Biochemist: The target is a phosphatase from Coriobacteriia, possibly just one domain of it.

Target sequence: MTKLIDYLAEPETAVVFDIDGVLCVYEFGDLSHSACPDDDWESYVVNQRPYDSALPVPVLQRFIQEKGPDRVFACSVAEDYEASGKLAFVTRHYGIPADHVRLVSSKPEKRAFLEELRDGLGLPEQRVALVEDTVKTLDALSDGSAFTTVHVTSFFA

Starting minibinder sequence: MDEVKGRIEYDEETGLYYLVIEIGDDRYEIRFDEEKKTYYMKHDGKKGRISKEYALRLILAYQ

Co-folded model of the target and the binder:
């Protein structure tokens, strides 16, 4: 366990997880991991409900279980038709309370959510962390802020 | 949290190297699907698509 993960585990640190590619890796039951064509995504989500069978990440489940739900949040760019499935997924597999989940229309809105948490919890920016699987997203957040940025692969190191 | 152990293994059936990560009793495989040109994580017999950046960051850490 690295010093970074120990820092994130501290009770006062607020940790915000992305959903797709972080808390949720795509699993489609017995289908291959590539069964969902991109151009049919809305139809697939509505009709096949992939978030009902999506795969959580055990190392993240244990981290969140040990930290408890008080300072664990999720934030994801989501279309309206994805919303109920994503909310149910993170609540079921991670115990993240529904009022800790923020679904947004665009990536810049994630910064606004972190700012809300900073202000609402009375934390310095370094105590609000974003966990993502895309370096570009993390770099954009780091520019002009002191928010802690974490690539999900840090949980595997 | 448990100690993380990683190693590169060779799959004779596919002819590809893949990454194994072990954390406690959990075993993850990071593999490439040649047909779809995508990376995936395999745990407990189930596959989940992950980004190329996700996969390559893990693989490069254990070279």
């Amino acid at each position: 366990m690295t010093k970074l993960i120990d820092y994130l585990a501290e009770p006062e640190t607020a940790v915000v997880f992305d959903i797709d590619g972080v808390l949720c890796v795509y699993e489609f039951g017995d289908l291959s991991h590539s069964a969902c064509p991109d151009d049919d995504w809305e139809s697939y989500v509505v009709n096949q409900r992939p978030y009902d069978s999506a795969l959580p990440v055990p190392v993240l489940q244990r981290f969140i279980q040990e930290k408890g739900p008080d300072r664990v949040f999720a934030c994801s760019v989501a279309e309206d038709y994805e919303a109920s499935g994503k909310l149910a997924f993170v609540t079921r597999h991670y115990g993240i309370p529904a009022d800790h989940v923020r679904l947004v229309s665009s990536k810049p809105e994630k910064r606004a959510f972190l700012e809300e948490l900073r202000d609402g919890l009375g934390l310095p920016e370094q105590r609000v962390a974003l966990v993502e699987d895309t370096v570009k997203t993390l770099d954009a957040l780091s520019d002009g802020s002191a928010f802690t940025t974490v690539h999900v692969t840090s949980f595997f190191a | 949290m448990d100690e993380v152990k990683g190693r590169i293994e060779y799959d004779e059936e596919t002819g590809l190297y893949y990454l194994v990560i072990e954390i406690g009793d959990d075993r993850y495989e990071i593999r490439f699907d040649e047909e779809k040109k995508t990376y995936y994580m395999k745990h407990d017999g189930k596959k989940g698509r992950i980004s190329k950046e996700y996969a390559l960051r893990l693989i490069l850490a254990y070279q």

Structural biologist: All the structures and outcomes here are computed predictions, not measurements.

Biochemist: The first step is M41S. The binder's Met41, on its fourth strand, rests against the target's Phe156. What happens with serine?

Structural biologist: The design ranks far worse, and the model cannot place it on the target with confidence. A short, polar serine probably leaves a hole where methionine supplies a greasy surface for the ring. Met41 stays.

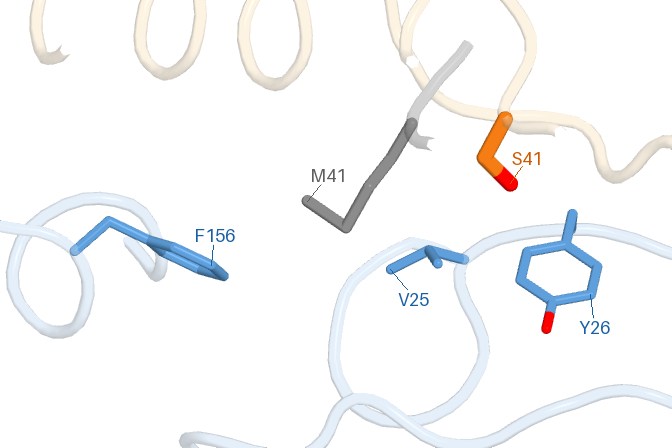
M41S near the target's Val25, Tyr26 and Phe156, with the old side chain gray, the new one orange and target residues blue. These views use one predicted model apiece and draw its polar contacts as dashes; the discussion ignores those that don't recur across predictions.

Biochemist: What about V4I? Val4, in a binder loop, touches the target's Phe156 and Ala157.

Structural biologist: It ranks about the same. Ile4 keeps Phe156 but not Ala157, while the binder's Asp2 picks up a salt bridge to the target's Arg62. The extra carbon seems to add little, and the change is not kept.

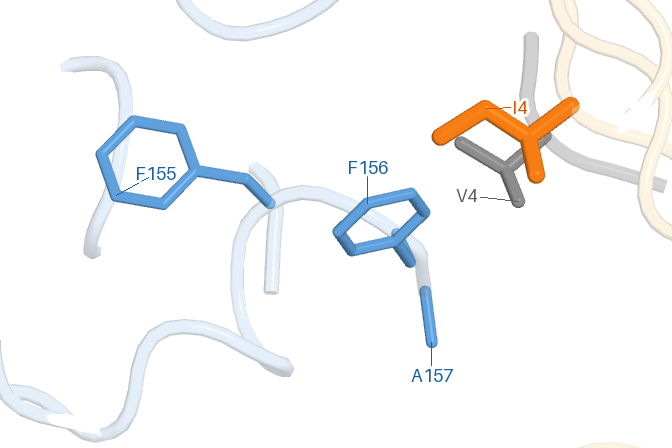
V4I beside the target's Phe155, Phe156 and Ala157.

Biochemist: Thr38, on the binder's fourth strand, has no steady contact with the target. How does T38I fare?

Structural biologist: It brings a large predicted gain. Ile38 reaches Phe28, in a target loop. Isoleucine keeps the branched shape that suits a strand but trades the hydroxyl for hydrocarbon, which likely makes a better partner for an aromatic ring. This becomes the best design so far.

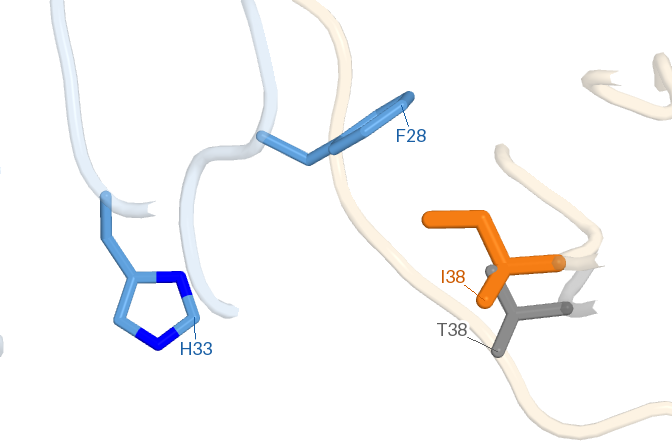
T38I with the target's Phe28 and His33.

Biochemist: Next is I50V, where the binder's loop residue Ile50 only grazes the target's Val25.

Structural biologist: That ranks lower than the best design so far, so Ile50 stays. Valine still brushes Val25, but the binder's Tyr54 loses contact with the target's Phe156. Ile50 may help hold the nearby helix in position.

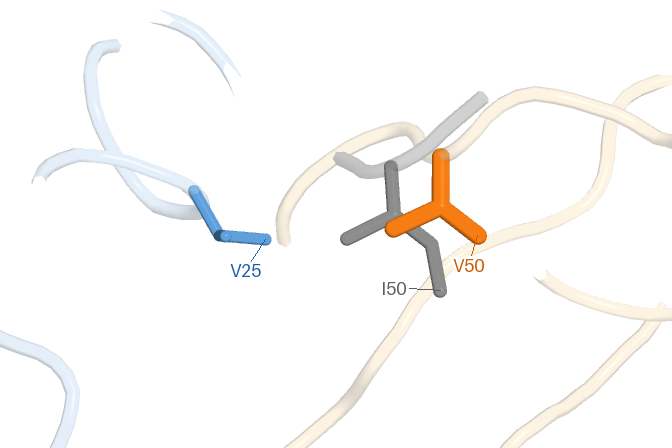
I50V next to the target's Val25.

Biochemist: And H43F? His43, on the binder's fourth strand, lies against the target's Pro58.

Structural biologist: The design is more likely to bind, by the model. Phe43 keeps Pro58 and also reaches the target's Val25 and Leu55. All are nonpolar, so a hydrocarbon ring plausibly suits them better than polar histidine. H43F joins T38I in the best design so far.

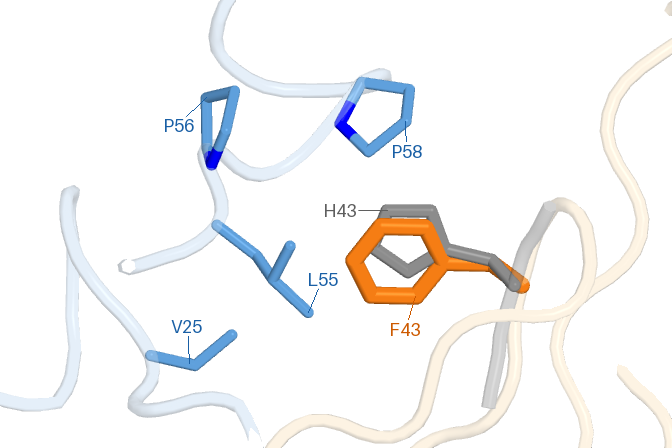
H43F among the target's Val25, Leu55, Pro56 and Pro58.

Biochemist: Gly48, on the binder's fifth strand, lightly touches the target's Val25, Tyr26, Glu27, Phe28 and Leu55. What does G48R do?

Structural biologist: Predicted affinity is far lower. Arg48 presses against Val25, Tyr26 and Leu55, and the binder's Lys46 gains a salt bridge to the target's Glu27. But the binder's Phe43 shifts from the target's Val25 and Leu55 to Val57, and the binder's Ile21 loses the target's Phe156. The likely cause is crowding where glycine allows a close approach. Gly48 stays.

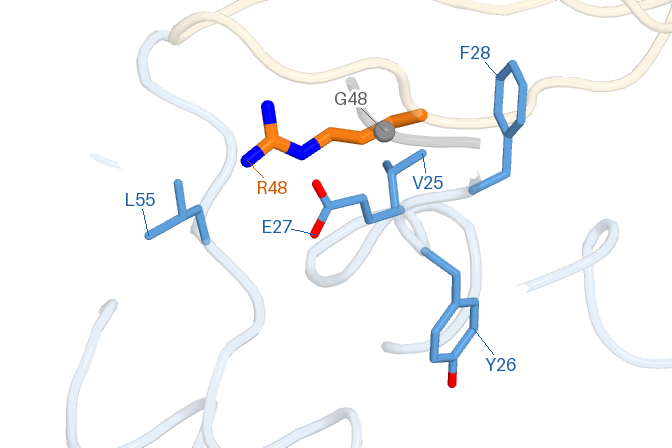
G48R facing the target's Val25, Tyr26, Glu27, Phe28 and Leu55.

Biochemist: Its neighbor Lys47 lies against the target's Phe28, and their backbones are hydrogen bonded. How does K47E go?

Structural biologist: It is a predicted loss and is dropped. Glu47 preserves both interactions, though the binder's Tyr54 slips off the target's Asp133. A negative charge may be unwelcome near the target's Glu27, but the local contacts do not settle it.

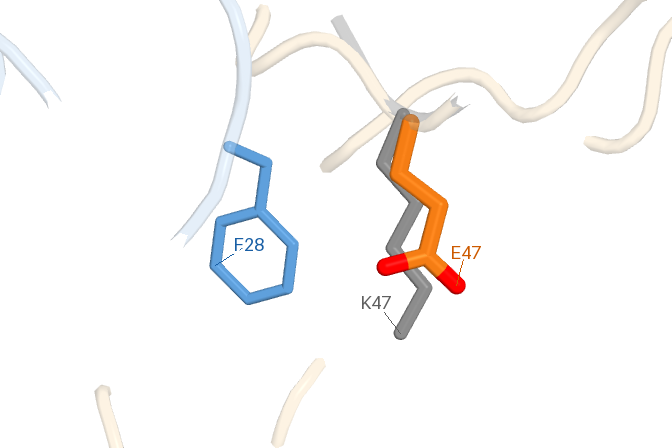
K47E alongside the target's Phe28.

Biochemist: Now Y54W, in the binder's helix. Tyr54 touches the target's Asp133, Val152, Thr153 and Phe156.

Structural biologist: The ranking is essentially unchanged. Trp54 keeps those partners and adds a hydrogen bond to the backbone of the target's Gly21. Meanwhile the binder's Ile21 loses the target's Phe156, and its Phe43 loses the target's Val25. The larger ring appears to fit, with gains and losses perhaps canceling. Tyr54 stays.

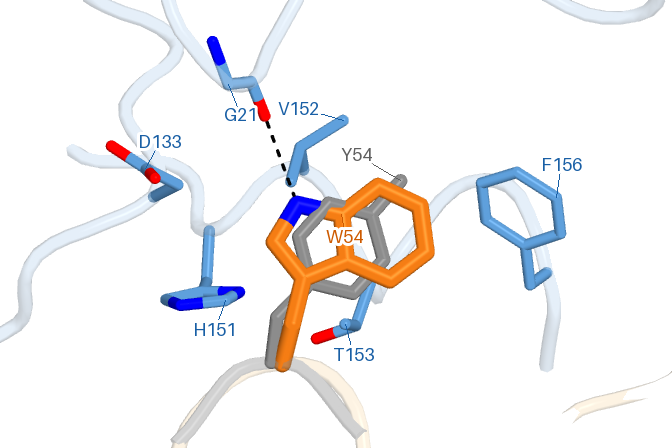
Y54W with the target's Gly21, Asp133, Val152, Thr153 and Phe156.

Biochemist: Near the end of that helix, Tyr62 hydrogen bonds to the backbone of the target's Phe156. What comes of Y62H?

Structural biologist: It ranks better. His62 bonds to the same backbone, so the contacts do not explain the gain. Possibly the smaller ring offers that bond with an easier fit. The best design so far now carries T38I/H43F/Y62H.

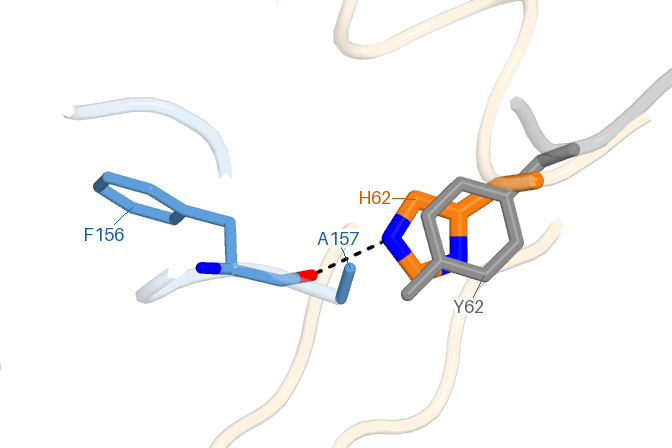
Y62H beside the target's Phe156 and Ala157.

Biochemist: On the binder's fifth strand, Arg49 pairs its backbone with that of the target's Tyr26. What about R49Y?

Structural biologist: By the model, that design is less likely to bind. Tyr49 keeps the backbone bond and touches the target's Ser32, but the binder's Asp33, Lys36 and Ile38 all lose the target's Phe28. The rigid ring may disturb the group gathered around that phenylalanine. Arg49 is retained.

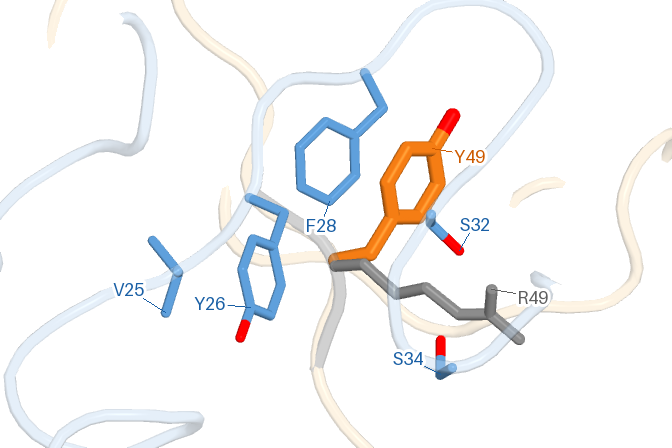
R49Y near the target's Tyr26, Phe28 and Ser32.

Biochemist: Ala61, in the binder's helix, just brushes the target's Ala157. What does A61Y give?

Structural biologist: No real predicted gain or loss. Tyr61 makes fuller contact with Ala157, and the binder's Arg49 adds a hydrogen bond to the target's Ser32. There seems to be room for a ring here, but little reward for covering the target's terminal alanine. The change is left out.

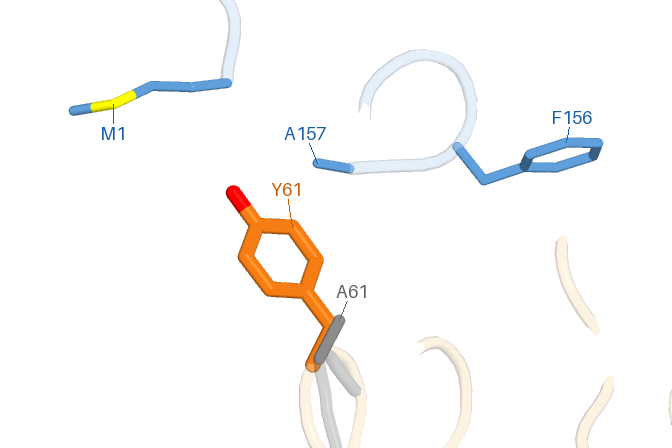
A61Y with the target's Met1, Phe156 and Ala157.

Biochemist: Then K46A. Lys46, on the binder's fifth strand, leans on the target's Leu55.

Structural biologist: Predicted affinity is lower, so the lysine stays. Ala46 still touches Leu55. Lysine's longer chain may cover the leucine better, or its charge may complement the target's nearby Glu27, but this step cannot separate the two.

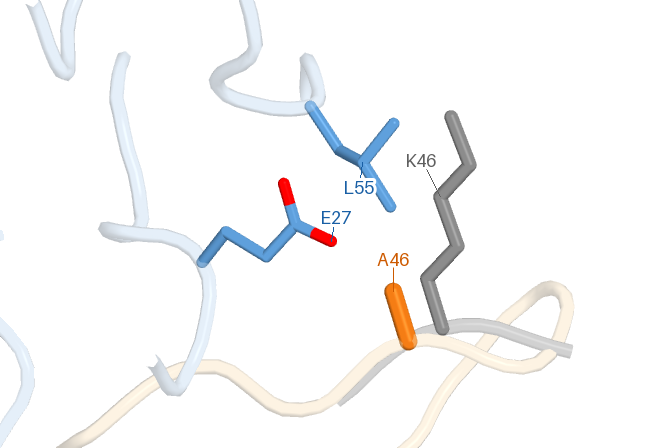
K46A near the target's Glu27 and Leu55.

Biochemist: In the best design so far, the binder's Met1 touches the target's Phe63. How does M1L compare?

Structural biologist: The two rank about level. Leu1 contacts the target's own Met1 instead of Phe63. The end of the binder chain is probably mobile enough to settle on either greasy spot, and the change is not adopted.

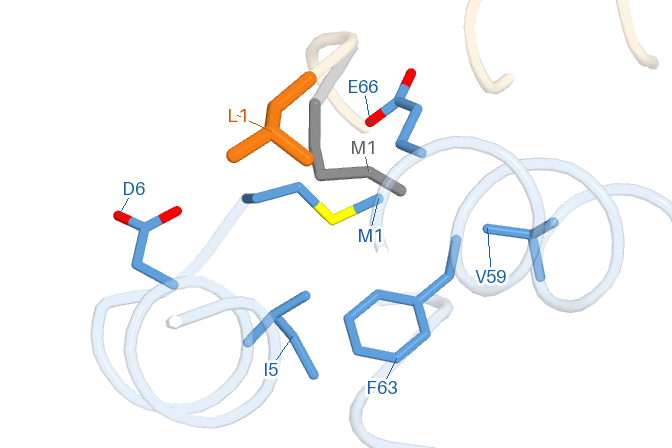
M1L near the target's Met1, Val59 and Phe63.

Biochemist: Arg57, in the binder's helix, lies along the target's His151 and Thr153 and hydrogen bonds to the threonine. What happens with R57V?

Structural biologist: It ranks worse. Val57 still touches Thr153, but the hydrogen bond and the His151 contact are gone, as is the salt bridge from the binder's Asp2 to the target's Arg62. The site seems to need arginine's reach and polar tip, and valine is also less suited to a helix. Arg57 stays.

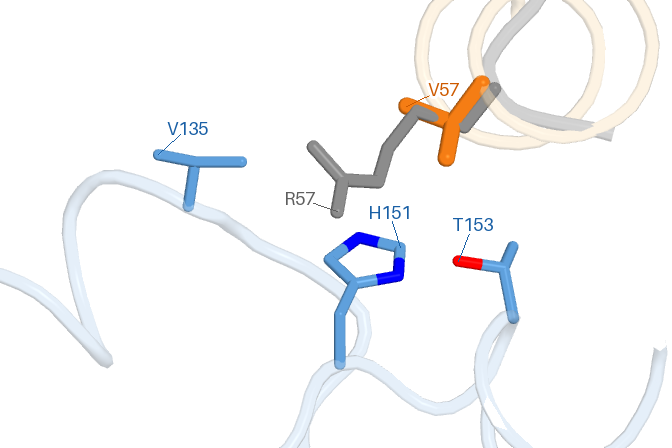
R57V with the target's Val135, His151 and Thr153.

Biochemist: Back to the binder's Lys47, with its backbone bond and side-chain contact to the target's Phe28. What about K47T?

Structural biologist: This is a predicted loss, and it is not kept. Thr47 retains both interactions, while the binder's Asp2 loses its salt bridge to the target's Arg62. Since neutral threonine and acidic glutamate both fall short, repulsion cannot be the whole story. Lysine's length or positive charge probably helps.

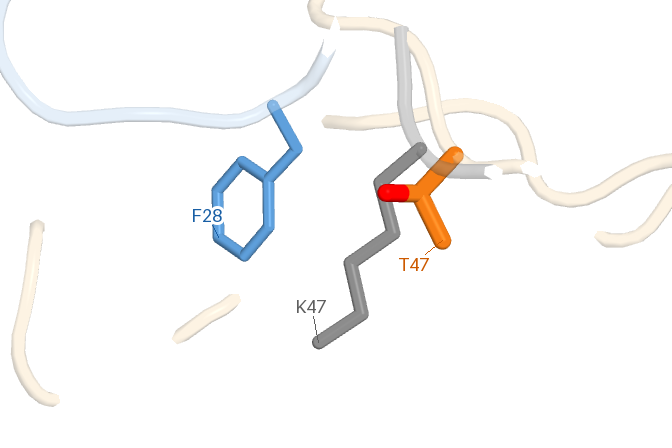
K47T alongside the target's Phe28.

Biochemist: Ile23, on the binder's second strand, sits against the target's Val59 and Phe156. How does I23Y do?

Structural biologist: It ranks far lower. Tyr23 keeps Val59 but loses Phe156, and the salt bridge between the binder's Asp2 and the target's Arg62 breaks. A long, flat ring with a hydroxyl is probably a poor fit for the space isoleucine fills. Ile23 stays.

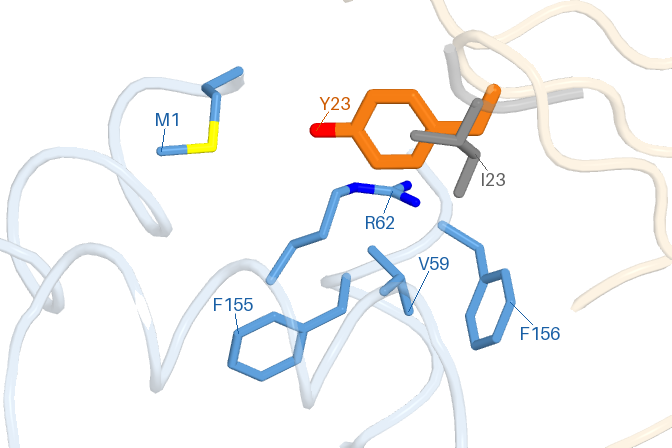
I23Y among the target's Val59, Arg62, Phe155 and Phe156.

Biochemist: And Y40F? Tyr40, on the binder's fourth strand, touches the target's Phe28.

Structural biologist: The model finds it less likely to bind, so Tyr40 stays. Phe40 still meets Phe28, and the contacts leave the loss unexplained. The missing hydroxyl may matter to the binder's own structure or its exposure to water.

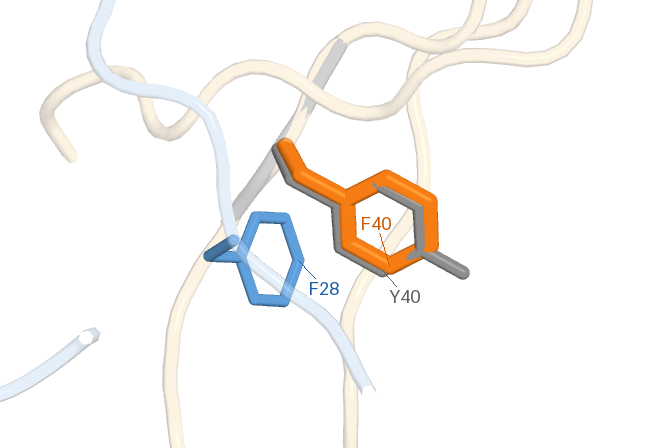
Y40F next to the target's Phe28.

Biochemist: Which design is best overall?

Structural biologist: The one with T38I/H43F/Y62H. It ranks far better than the starting design, and its interface is predicted with confidence.

Final sequence: MDEVKGRIEYDEETGLYYLVIEIGDDRYEIRFDEEKKIYYMKFDGKKGRISKEYALRLILAHQ

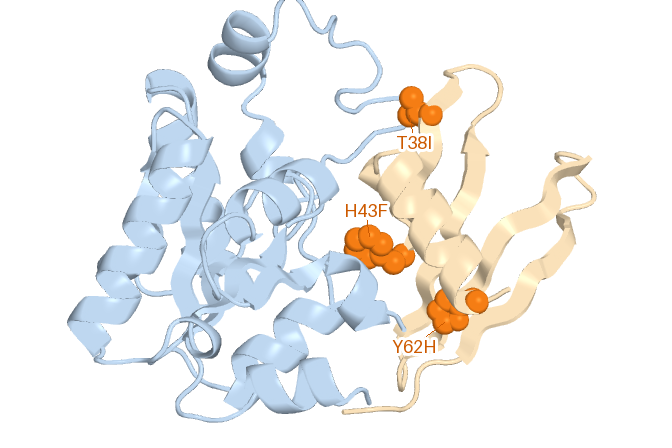
The final complex, with the target pale blue, the binder pale orange and the side chains that differ from the start as orange spheres.

Biochemist: So what does this target want from a binder?

Structural biologist: The predictions favor well-fitted nonpolar side chains at three places. The target's Phe156 is surrounded by the binder's Val4, Ile21, Ile23, Tyr28, Met41 and Leu58, with a medium-sized greasy residue preferred at 23 and 41. The target's Phe28 favors the binder's branched Ile38, alongside Tyr40 and Lys47. The target's Leu55 and Pro58 favor a nonpolar ring at binder position 43.

The predictions also favor keeping the binder's fifth strand close, with glycine at 48, lysines at 46 and 47 and arginine at 49, and backbone bonds to the target's Tyr26 and Phe28. In the binder's helix, they favor Arg57 reaching the target's Thr153 and His62 bonding to the backbone of the target's Phe156, and they accept tyrosine or tryptophan at 54. The binder's Asp2 and Asp26 pair with the target's Arg62.

By the model, the things to avoid in the binder are bulk at 48, tyrosine at 23 or 49, a small polar residue at 41, shorter side chains at 46, 47, 50 and 57, and removing the hydroxyl at 40. The changes tried at 1, 4 and 61 make little predicted difference, and a new contact is no guarantee of a predicted gain, especially when others are lost elsewhere.